# Paired changes in a nanobody designed against GrpE

The target was protein GrpE from Pseudomonadota.

Target sequence: MASDPTAGGAPADMPADADPSLDIPPKPESAAELQQLVDQLQAEKADLQDKQLRALAEAQNVRRRAQQDIEKERKFGIERFARDALSVADNLGRALSALPADLEAVDPALRNVIVGVQATERELQSVLERHGVTRVEALGQPFNAEFHQAMMEVEDSTVPTGTIVQELVPGYLLAGRLLRAAMVAVSKGGPAVRAPSNEN

Starting nanobody, numbered sequentially along the chain: QLQLVESGGGLVQAGGSMRLSCAASGTSFLPVMGWHRQAPGKQRELVAKIMDGNPTYDDSVKGRFTISRDNTKNTVYLQMNSLKVEDTAVYYCAAKRSFFGSKYYWGQGTQVTVSS

Here is the predicted structure of the unmutated complex.
Amino acid sequence: MASDPTAGGAPADMPADADPSLDIPPKPESAAELQQLVDQLQAEKADLQDKQLRALAEAQNVRRRAQQDIEKERKFGIERFARDALSVADNLGRALSALPADLEAVDPALRNVIVGVQATERELQSVLERHGVTRVEALGQPFNAEFHQAMMEVEDSTVPTGTIVQELVPGYLLAGRLLRAAMVAVSKGGPAVRAPSNEN
Amino acid sequence: QLQLVESGGGLVQAGGSMRLSCAASGTSFLPVMGWHRQAPGKQRELVAKIMDGNPTYDDSVKGRFTISRDNTKNTVYLQMNSLKVEDTAVYYCAAKRSFFGSKYYWGQGTQVTVSS
Repeated sequence: MASDPTAGGAPADMPADADPSLDIPPKPESAAELQQLVDQLQAEKADLQDKQLRALAEAQNVRRRAQQDIEKERKFGIERFARDALSVADNLGRALSALPADLEAVDPALRNVIVGVQATERELQSVLERHGVTRVEALGQPFNAEFHQAMMEVEDSTVPTGTIVQELVPGYLLAGRLLRAAMVAVSKGGPAVRAPSNEN
Repeated sequence: QLQLVESGGGLVQAGGSMRLSCAASGTSFLPVMGWHRQAPGKQRELVAKIMDGNPTYDDSVKGRFTISRDNTKNTVYLQMNSLKVEDTAVYYCAAKRSFFGSKYYWGQGTQVTVSS
């Protein structure tokens, strides 16, 4: 009658135990062993869910950073080219500033060339503006080392000391970031407050 | 010999309006024109400029001042509304003869006085 428990043969014919290619836990033999397996599987499930949430968070962070990098490259990727182009703008501005005030007094053939150069300057200004290259404000501003480089001091008692009274070389920004500092002359001896008393 | 001649300054009560004009002589090409002001004891500061039809304003005057330009007359205007006592200054017309050049040409200035 007690052939199953006394014979002890039933567990020996379980083929699943003989298949090492499957990572299957052993069959539980009691309610306590079943509960231990359930607890283990629940812990593994929770661990995998946590790893999944962390992986999703990492993916979102990588995506967010990649979008930030794309935005930066869109704004600032032309920095070296724009810096090199500034010498062209400098020379063009210097040449046109040397022209006579009244172009009607200029020989008509030369006037046509000058008008063409003026149109070229206008187009270059438009190109620079469209790509985020804008001019640093200098004349009449207080000196600011973030945007300006002082090349000389000039006596000027009509303005506060440290006022930019001349722009020697234009400065530029690329999308709000400094591309080239403005090279300027700054005033001294202007305010009643400081210049002579500093030397005592 | 570029000359800039301002007009339209004077005395006005706070909250009032005034229009400044500046006419350029002897030239056909002034790509940048604008207005600066200098109050007593202060440095000259940009008020507004217009470059290739695009105006730029100092923050202290945005929404109250409007710069405009008649290129056929080489004339720039500054419409000043809602004037404050702090707007009292000498207003200078300014112009450049190139987009990229550094040299400004200045008018003689016109006094604007805003009384409370």

All structures were generated computationally, and the effects on binding were predicted from them rather than measured.

## G26L and D52N

The first mutant introduced G26L and D52N into the starting design, the initial reference. Gly26 in CDR1 had no stable target contact, while Asp52 in CDR2 formed a salt bridge with GrpE Arg122. Per the model, the pair probably impaired recognition, and it was dropped. Leu26 reached GrpE Ala101, but neutral Asn52 merely rested against Arg122. Losing the charge pair likely outweighed the added contact.

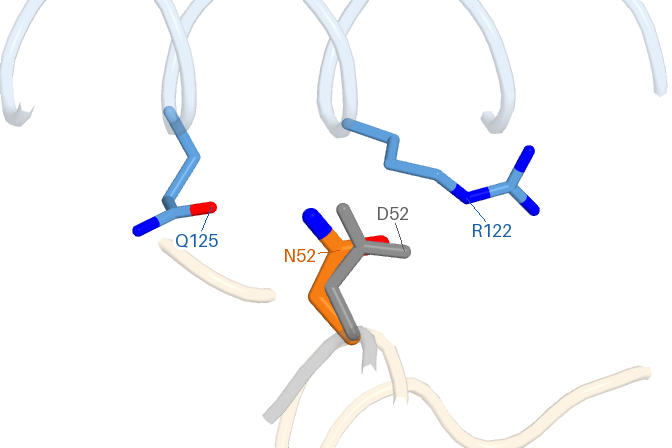
D52N beside GrpE Arg122 and Gln125, with the old side chain gray, the new one orange and target residues blue. In every panel, a dashed line is a polar contact in that particular model; only those that persist from model to model count as bonds in the text.

## F29P and K103E

F29P replaced a CDR1 ring lying against GrpE Gln118, and K103E reversed a CDR3 charge with no steady partner. The changes were predicted to improve binding, and this mutant became the reference. Neither new residue engaged the target consistently, but contacts appeared elsewhere, including binder Ser28 against GrpE Leu103. Proline may have favorably reshaped CDR1, although neither change was tested alone.

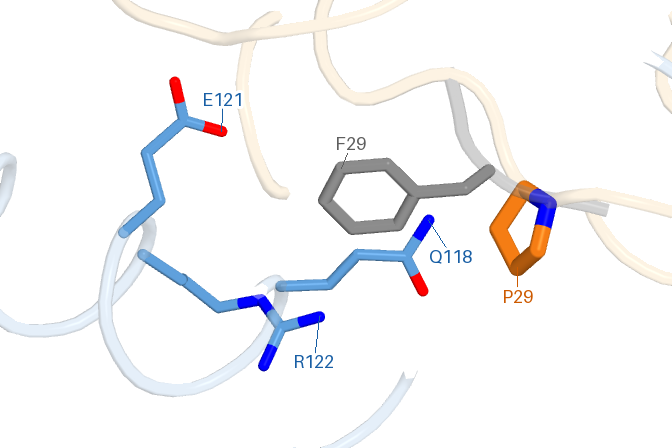
F29P near GrpE Gln118, Glu121 and Arg122.

## S98N and F100L

S98N and F100L altered CDR3. Ser98 hydrogen-bonded to GrpE Ser97 and the Gly93 backbone, while Phe100 lay among the target's helical residues Ala89, Leu92, Glu121, Leu124, Gln125 and Leu128. The computed result was a large regression from the reference, which was retained. Asn98 lost Gly93, and Leu100 no longer reached Leu92 or Leu128. Leucine probably underfilled this hydrophobic site, and asparagine may have fitted poorly against the helix.

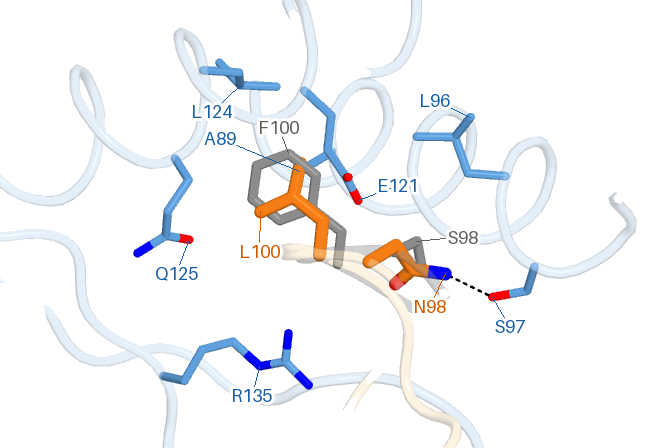
F100L and S98N with GrpE Ala89, Leu96, Ser97 and Leu124.

## K96R and R97K

K96R and R97K swapped neighboring basic residues in CDR3. Lys96 sat near the like-charged GrpE Arg135, and Arg97 hydrogen-bonded to the target backbone at Ser97 and Leu99. The model indicated that the swap probably enhanced recognition, and it was carried forward. Lys97 kept the Leu99 bond, Arg96 lay against Arg135, and binder Ser28 gained bonds to the backbone of GrpE Pro100 and Ala101. Arginines can stack despite their charge, which may have contributed.

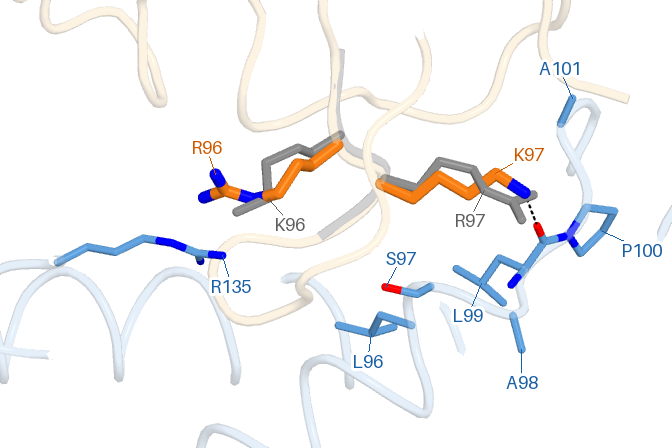
R97K and K96R with GrpE Ser97, Leu99 and Arg135.

## G26S and D52F

G26S changed a glycine that only grazed GrpE Ala101, and D52F replaced the aspartate paired with GrpE Arg122. Together they were predicted to weaken binding greatly, so the reference stood. The mutant could not be placed reliably on the target, leaving its contacts unknown. Exchanging the salt bridge for a bulky, uncharged ring was a plausible cause.

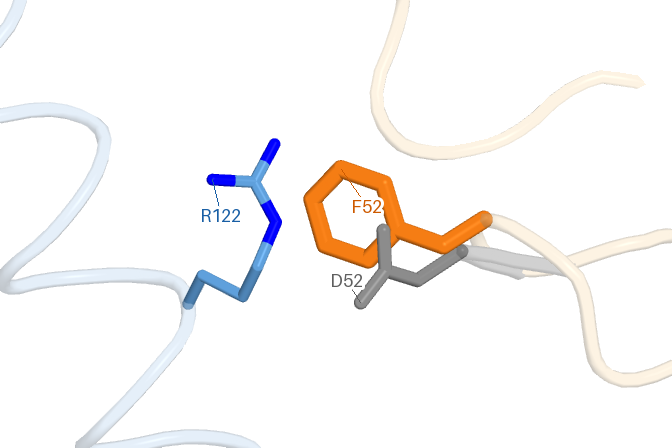
D52F near GrpE Arg122, with the mutant overlaid on the reference pose.

## S28L and T56S

S28L replaced a CDR1 serine that hydrogen-bonded to the backbone of GrpE Pro100 and Ala101 and touched Leu103. T56S altered a CDR2 position without lasting target contact. The mutant was a predicted improvement on the reference and replaced it. Leu28 nestled against GrpE Leu99, Ala101 and Leu103, keeping the main-chain bond to Ala101, while Ser56 remained unengaged. Binder Leu46 also gained a backbone bond to GrpE Gly140. Covering the nonpolar loop was the likeliest benefit, although S28L was not tested separately.

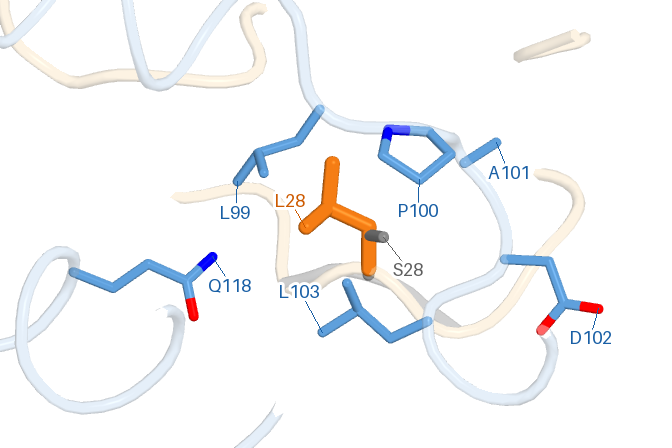
S28L beside GrpE Leu99, Pro100, Ala101 and Leu103.

## G26D and D52F

G26D put an acid where glycine had brushed GrpE Ala101 and Asp102, while D52F replaced the acid facing GrpE Arg122. According to the model, recognition was probably severely impaired, and neither change was kept. No dependable binding geometry emerged. The similar result with G26S pointed to the shared D52F, although a need for glycine at position 26 could not be excluded.

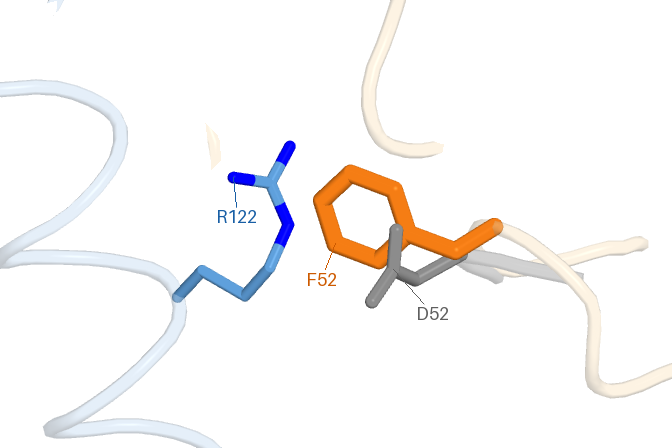
D52F and GrpE Arg122, with this mutant superimposed on the reference pose.

## R96L and F100L

R96L replaced the arginine near GrpE Arg135, and F100L replaced the ring that reached GrpE Leu124 and Leu128. Predicted binding weakened sharply, and the reference was unchanged. The modelled placement was too uncertain for contacts to explain the result. Any relief of charge repulsion apparently failed to compensate for losing the original side chains.

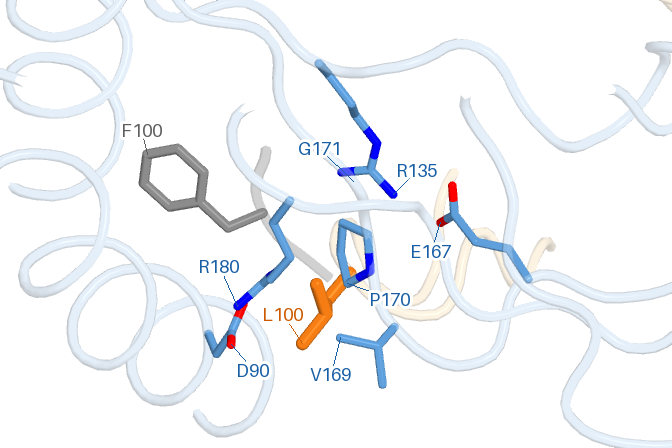
F100L, with the mutant overlaid on the reference pose and GrpE Asp90, Arg135, Glu167 and Val169 shown.

## L28F and R96K

L28F enlarged the residue lying against GrpE Leu99, Ala101 and Leu103, and R96K restored lysine near GrpE Arg135. In the prediction, this mutant fell far behind the reference and was discarded. Both new residues kept their predecessors' partners. Binder Leu46 lost its bond to GrpE Gly140, while binder Phe100 regained a backbone bond to Arg135. These small shifts did not explain so large a decline.

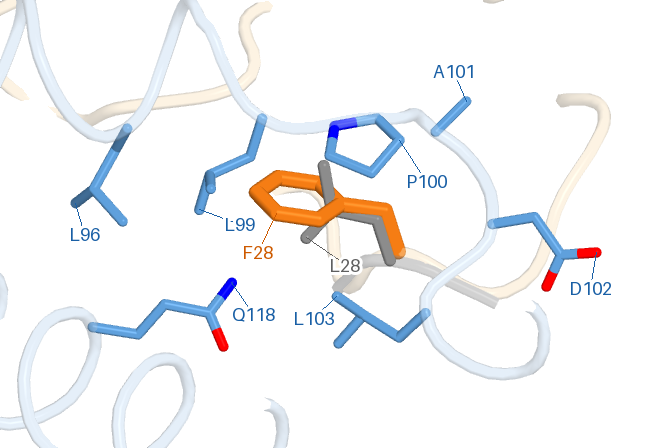
L28F with GrpE Leu99, Ala101 and Leu103.

## F100M and Y104R

F100M and Y104R replaced CDR3 aromatics. Phe100 occupied the helical site containing GrpE Leu128, and Tyr104 leaned on GrpE Leu139. Per the model, the changes probably impaired recognition, and they were not retained. Met100 missed Leu128, while Arg104 still touched Leu139 but brought positive charge near GrpE Arg135. Incomplete filling and repulsion may both have contributed.

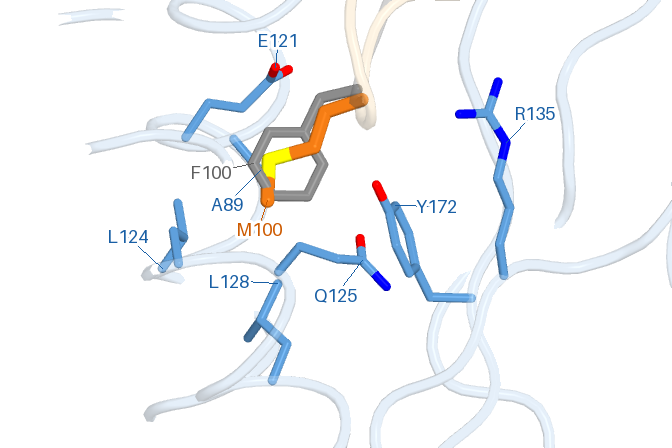
F100M among GrpE Ala89, Leu124, Gln125 and Leu128.

## F99E and Y104L

F99E replaced a ring lying across GrpE Glu121, Arg122 and Gln125, and Y104L changed the residue against GrpE Leu139. The pair was expected to weaken binding substantially, so the reference remained. Both positions kept their partners, but binder Ser98 and Ser102 lost hydrogen bonds to GrpE Ser97 and Glu167, respectively. The smaller side chains probably covered less surface, and Glu99 may have been repelled by Glu121.

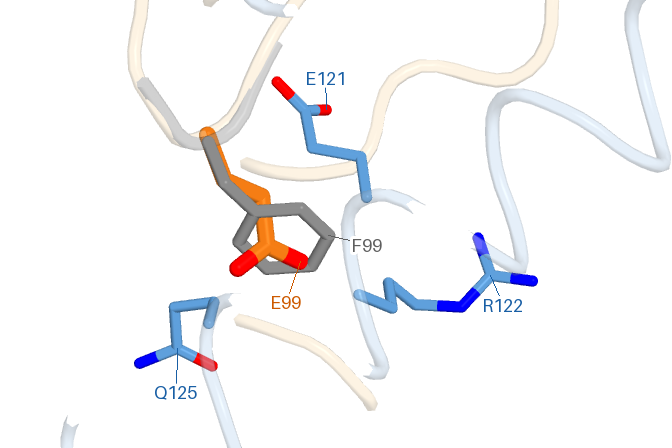
F99E beside GrpE Glu121, Arg122 and Gln125.

## F100L and Y104Q

F100L was next combined with Y104Q, altering the rings that contacted GrpE Leu128 and Leu139, respectively. The outcome was a large predicted regression, and the mutant was set aside. Leu100 fell short of Leu128, Gln104 stayed against Leu139, and binder Ser102 lost its bond to GrpE Glu167. The recurring loss of Leu128 suggested that position 100 needed the reach and shape of phenylalanine.

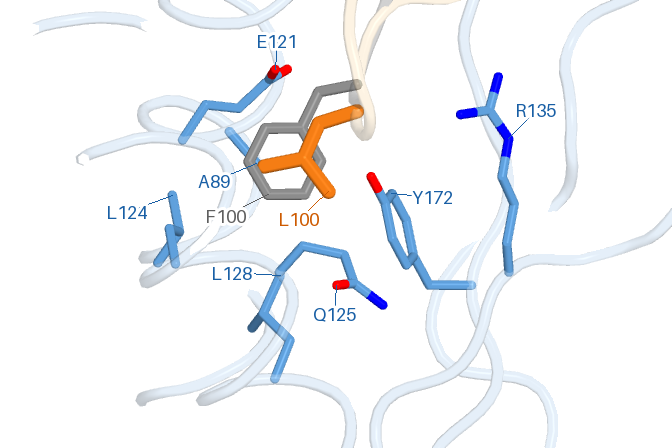
F100L with GrpE Ala89, Leu124, Gln125 and Leu128.

## R96S and G101S

R96S removed the charge near GrpE Arg135, and G101S added a side chain to a glycine whose backbone bonded to that same arginine. The model suggested poorer recognition, and the reference was kept. Ser96 had no persistent partner. Ser101 preserved the backbone bond and added a hydrogen bond to GrpE Ser97, but binder Ser98 lost its bond to GrpE Gly93. The new bond may have come at the cost of a close CDR3 fit.

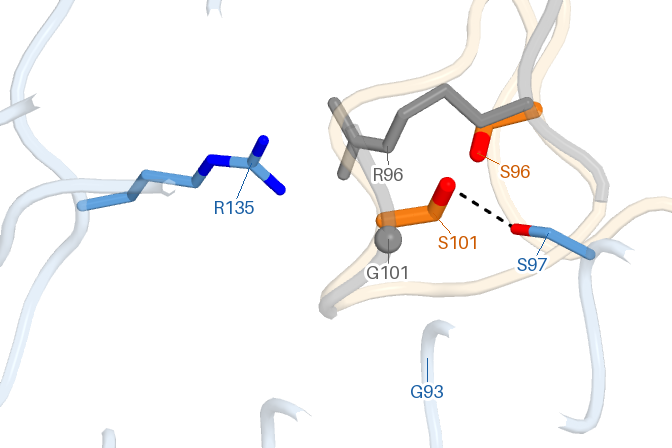
G101S and R96S with GrpE Gly93, Ser97 and Arg135.

## D52G and R96H

D52G removed the side chain salt-bridged to GrpE Arg122, and R96H replaced the arginine beside GrpE Arg135. Computed binding weakened greatly, and neither change was adopted. The model found no trustworthy arrangement of the complex. The result was consistent with the other Asp52 replacements, although histidine may have shared responsibility.

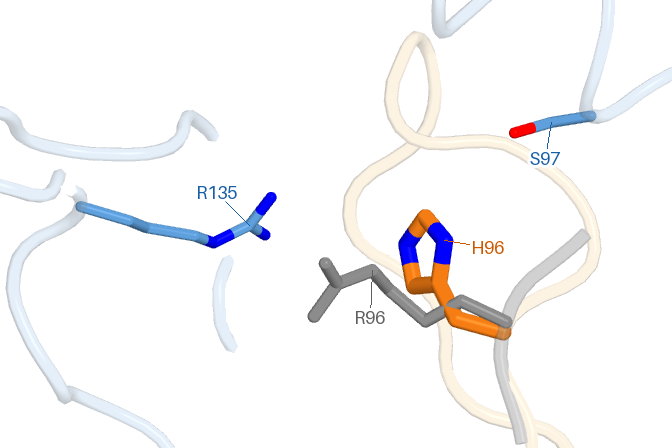
R96H near GrpE Ser97 and Arg135, with the mutant laid over the reference pose.

## S98H and G101Y

S98H and G101Y put rings at small CDR3 positions. Ser98 hydrogen-bonded to GrpE Gly93 and Ser97, and the Gly101 backbone to GrpE Arg135. The mutant was a steep predicted regression from the reference and was not kept. His98 lost the serine's hydrogen bonds, while Tyr101 kept its backbone bond and spread over GrpE Gly93, Arg94 and Ser97. The added bulk apparently could not replace a precise polar fit.

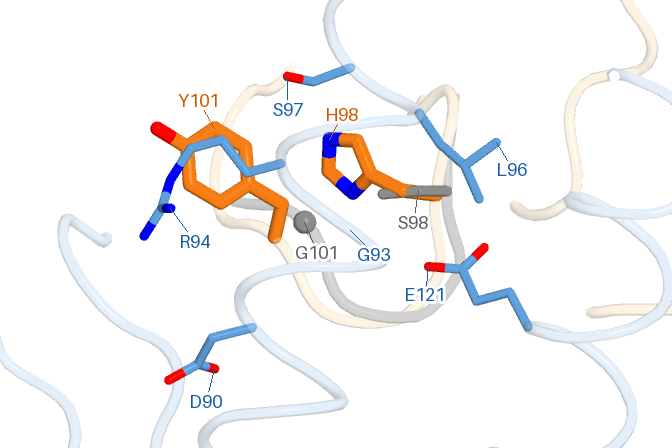
G101Y and S98H with GrpE Gly93, Arg94, Leu96 and Ser97.

## The resulting design and the preferences of GrpE

The best design was the S28L and T56S mutant, which also carried F29P, K103E, K96R and R97K. It was predicted to bind far better than the start, with a confidently modelled interface.

Final sequence: QLQLVESGGGLVQAGGSMRLSCAASGTLPLPVMGWHRQAPGKQRELVAKIMDGNPSYDDSVKGRFTISRDNTKNTVYLQMNSLKVEDTAVYYCAARKSFFGSEYYWGQGTQVTVSS

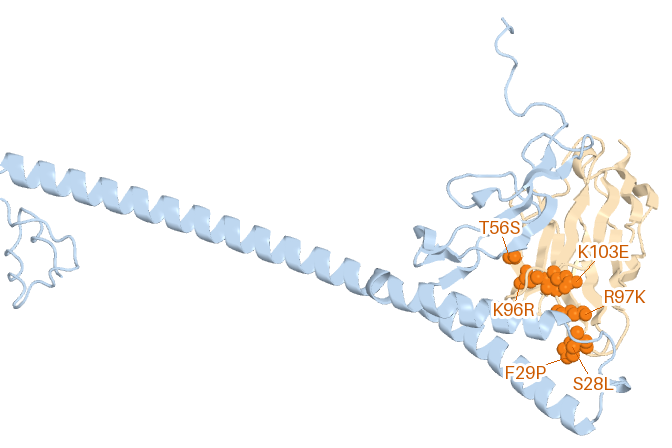
The whole final complex, with GrpE pale blue, the nanobody pale orange and side chains that differ from the start as orange spheres.

Because changes came in pairs, preferences at single positions remained inferences. The predictions favored an aromatic CDR3, with Phe99 across GrpE Glu121, Arg122 and Gln125, Phe100 reaching GrpE Leu124 and Leu128, and Tyr104 against GrpE Leu139. They also favored small residues at binder positions 98 and 101, and Arg96 alongside Lys97. Around this core, nonpolar Leu28 suited the target's Leu99 to Leu103 loop, and acidic Asp52 complemented GrpE Arg122. Binder Lys49 paired with GrpE Glu137 but was never varied.

The predictions argued against removing the binder's acid at 52, exchanging its CDR3 rings for nonaromatic side chains, enlarging Ser98 or Gly101, or replacing Arg96 merely because it lay near a like charge.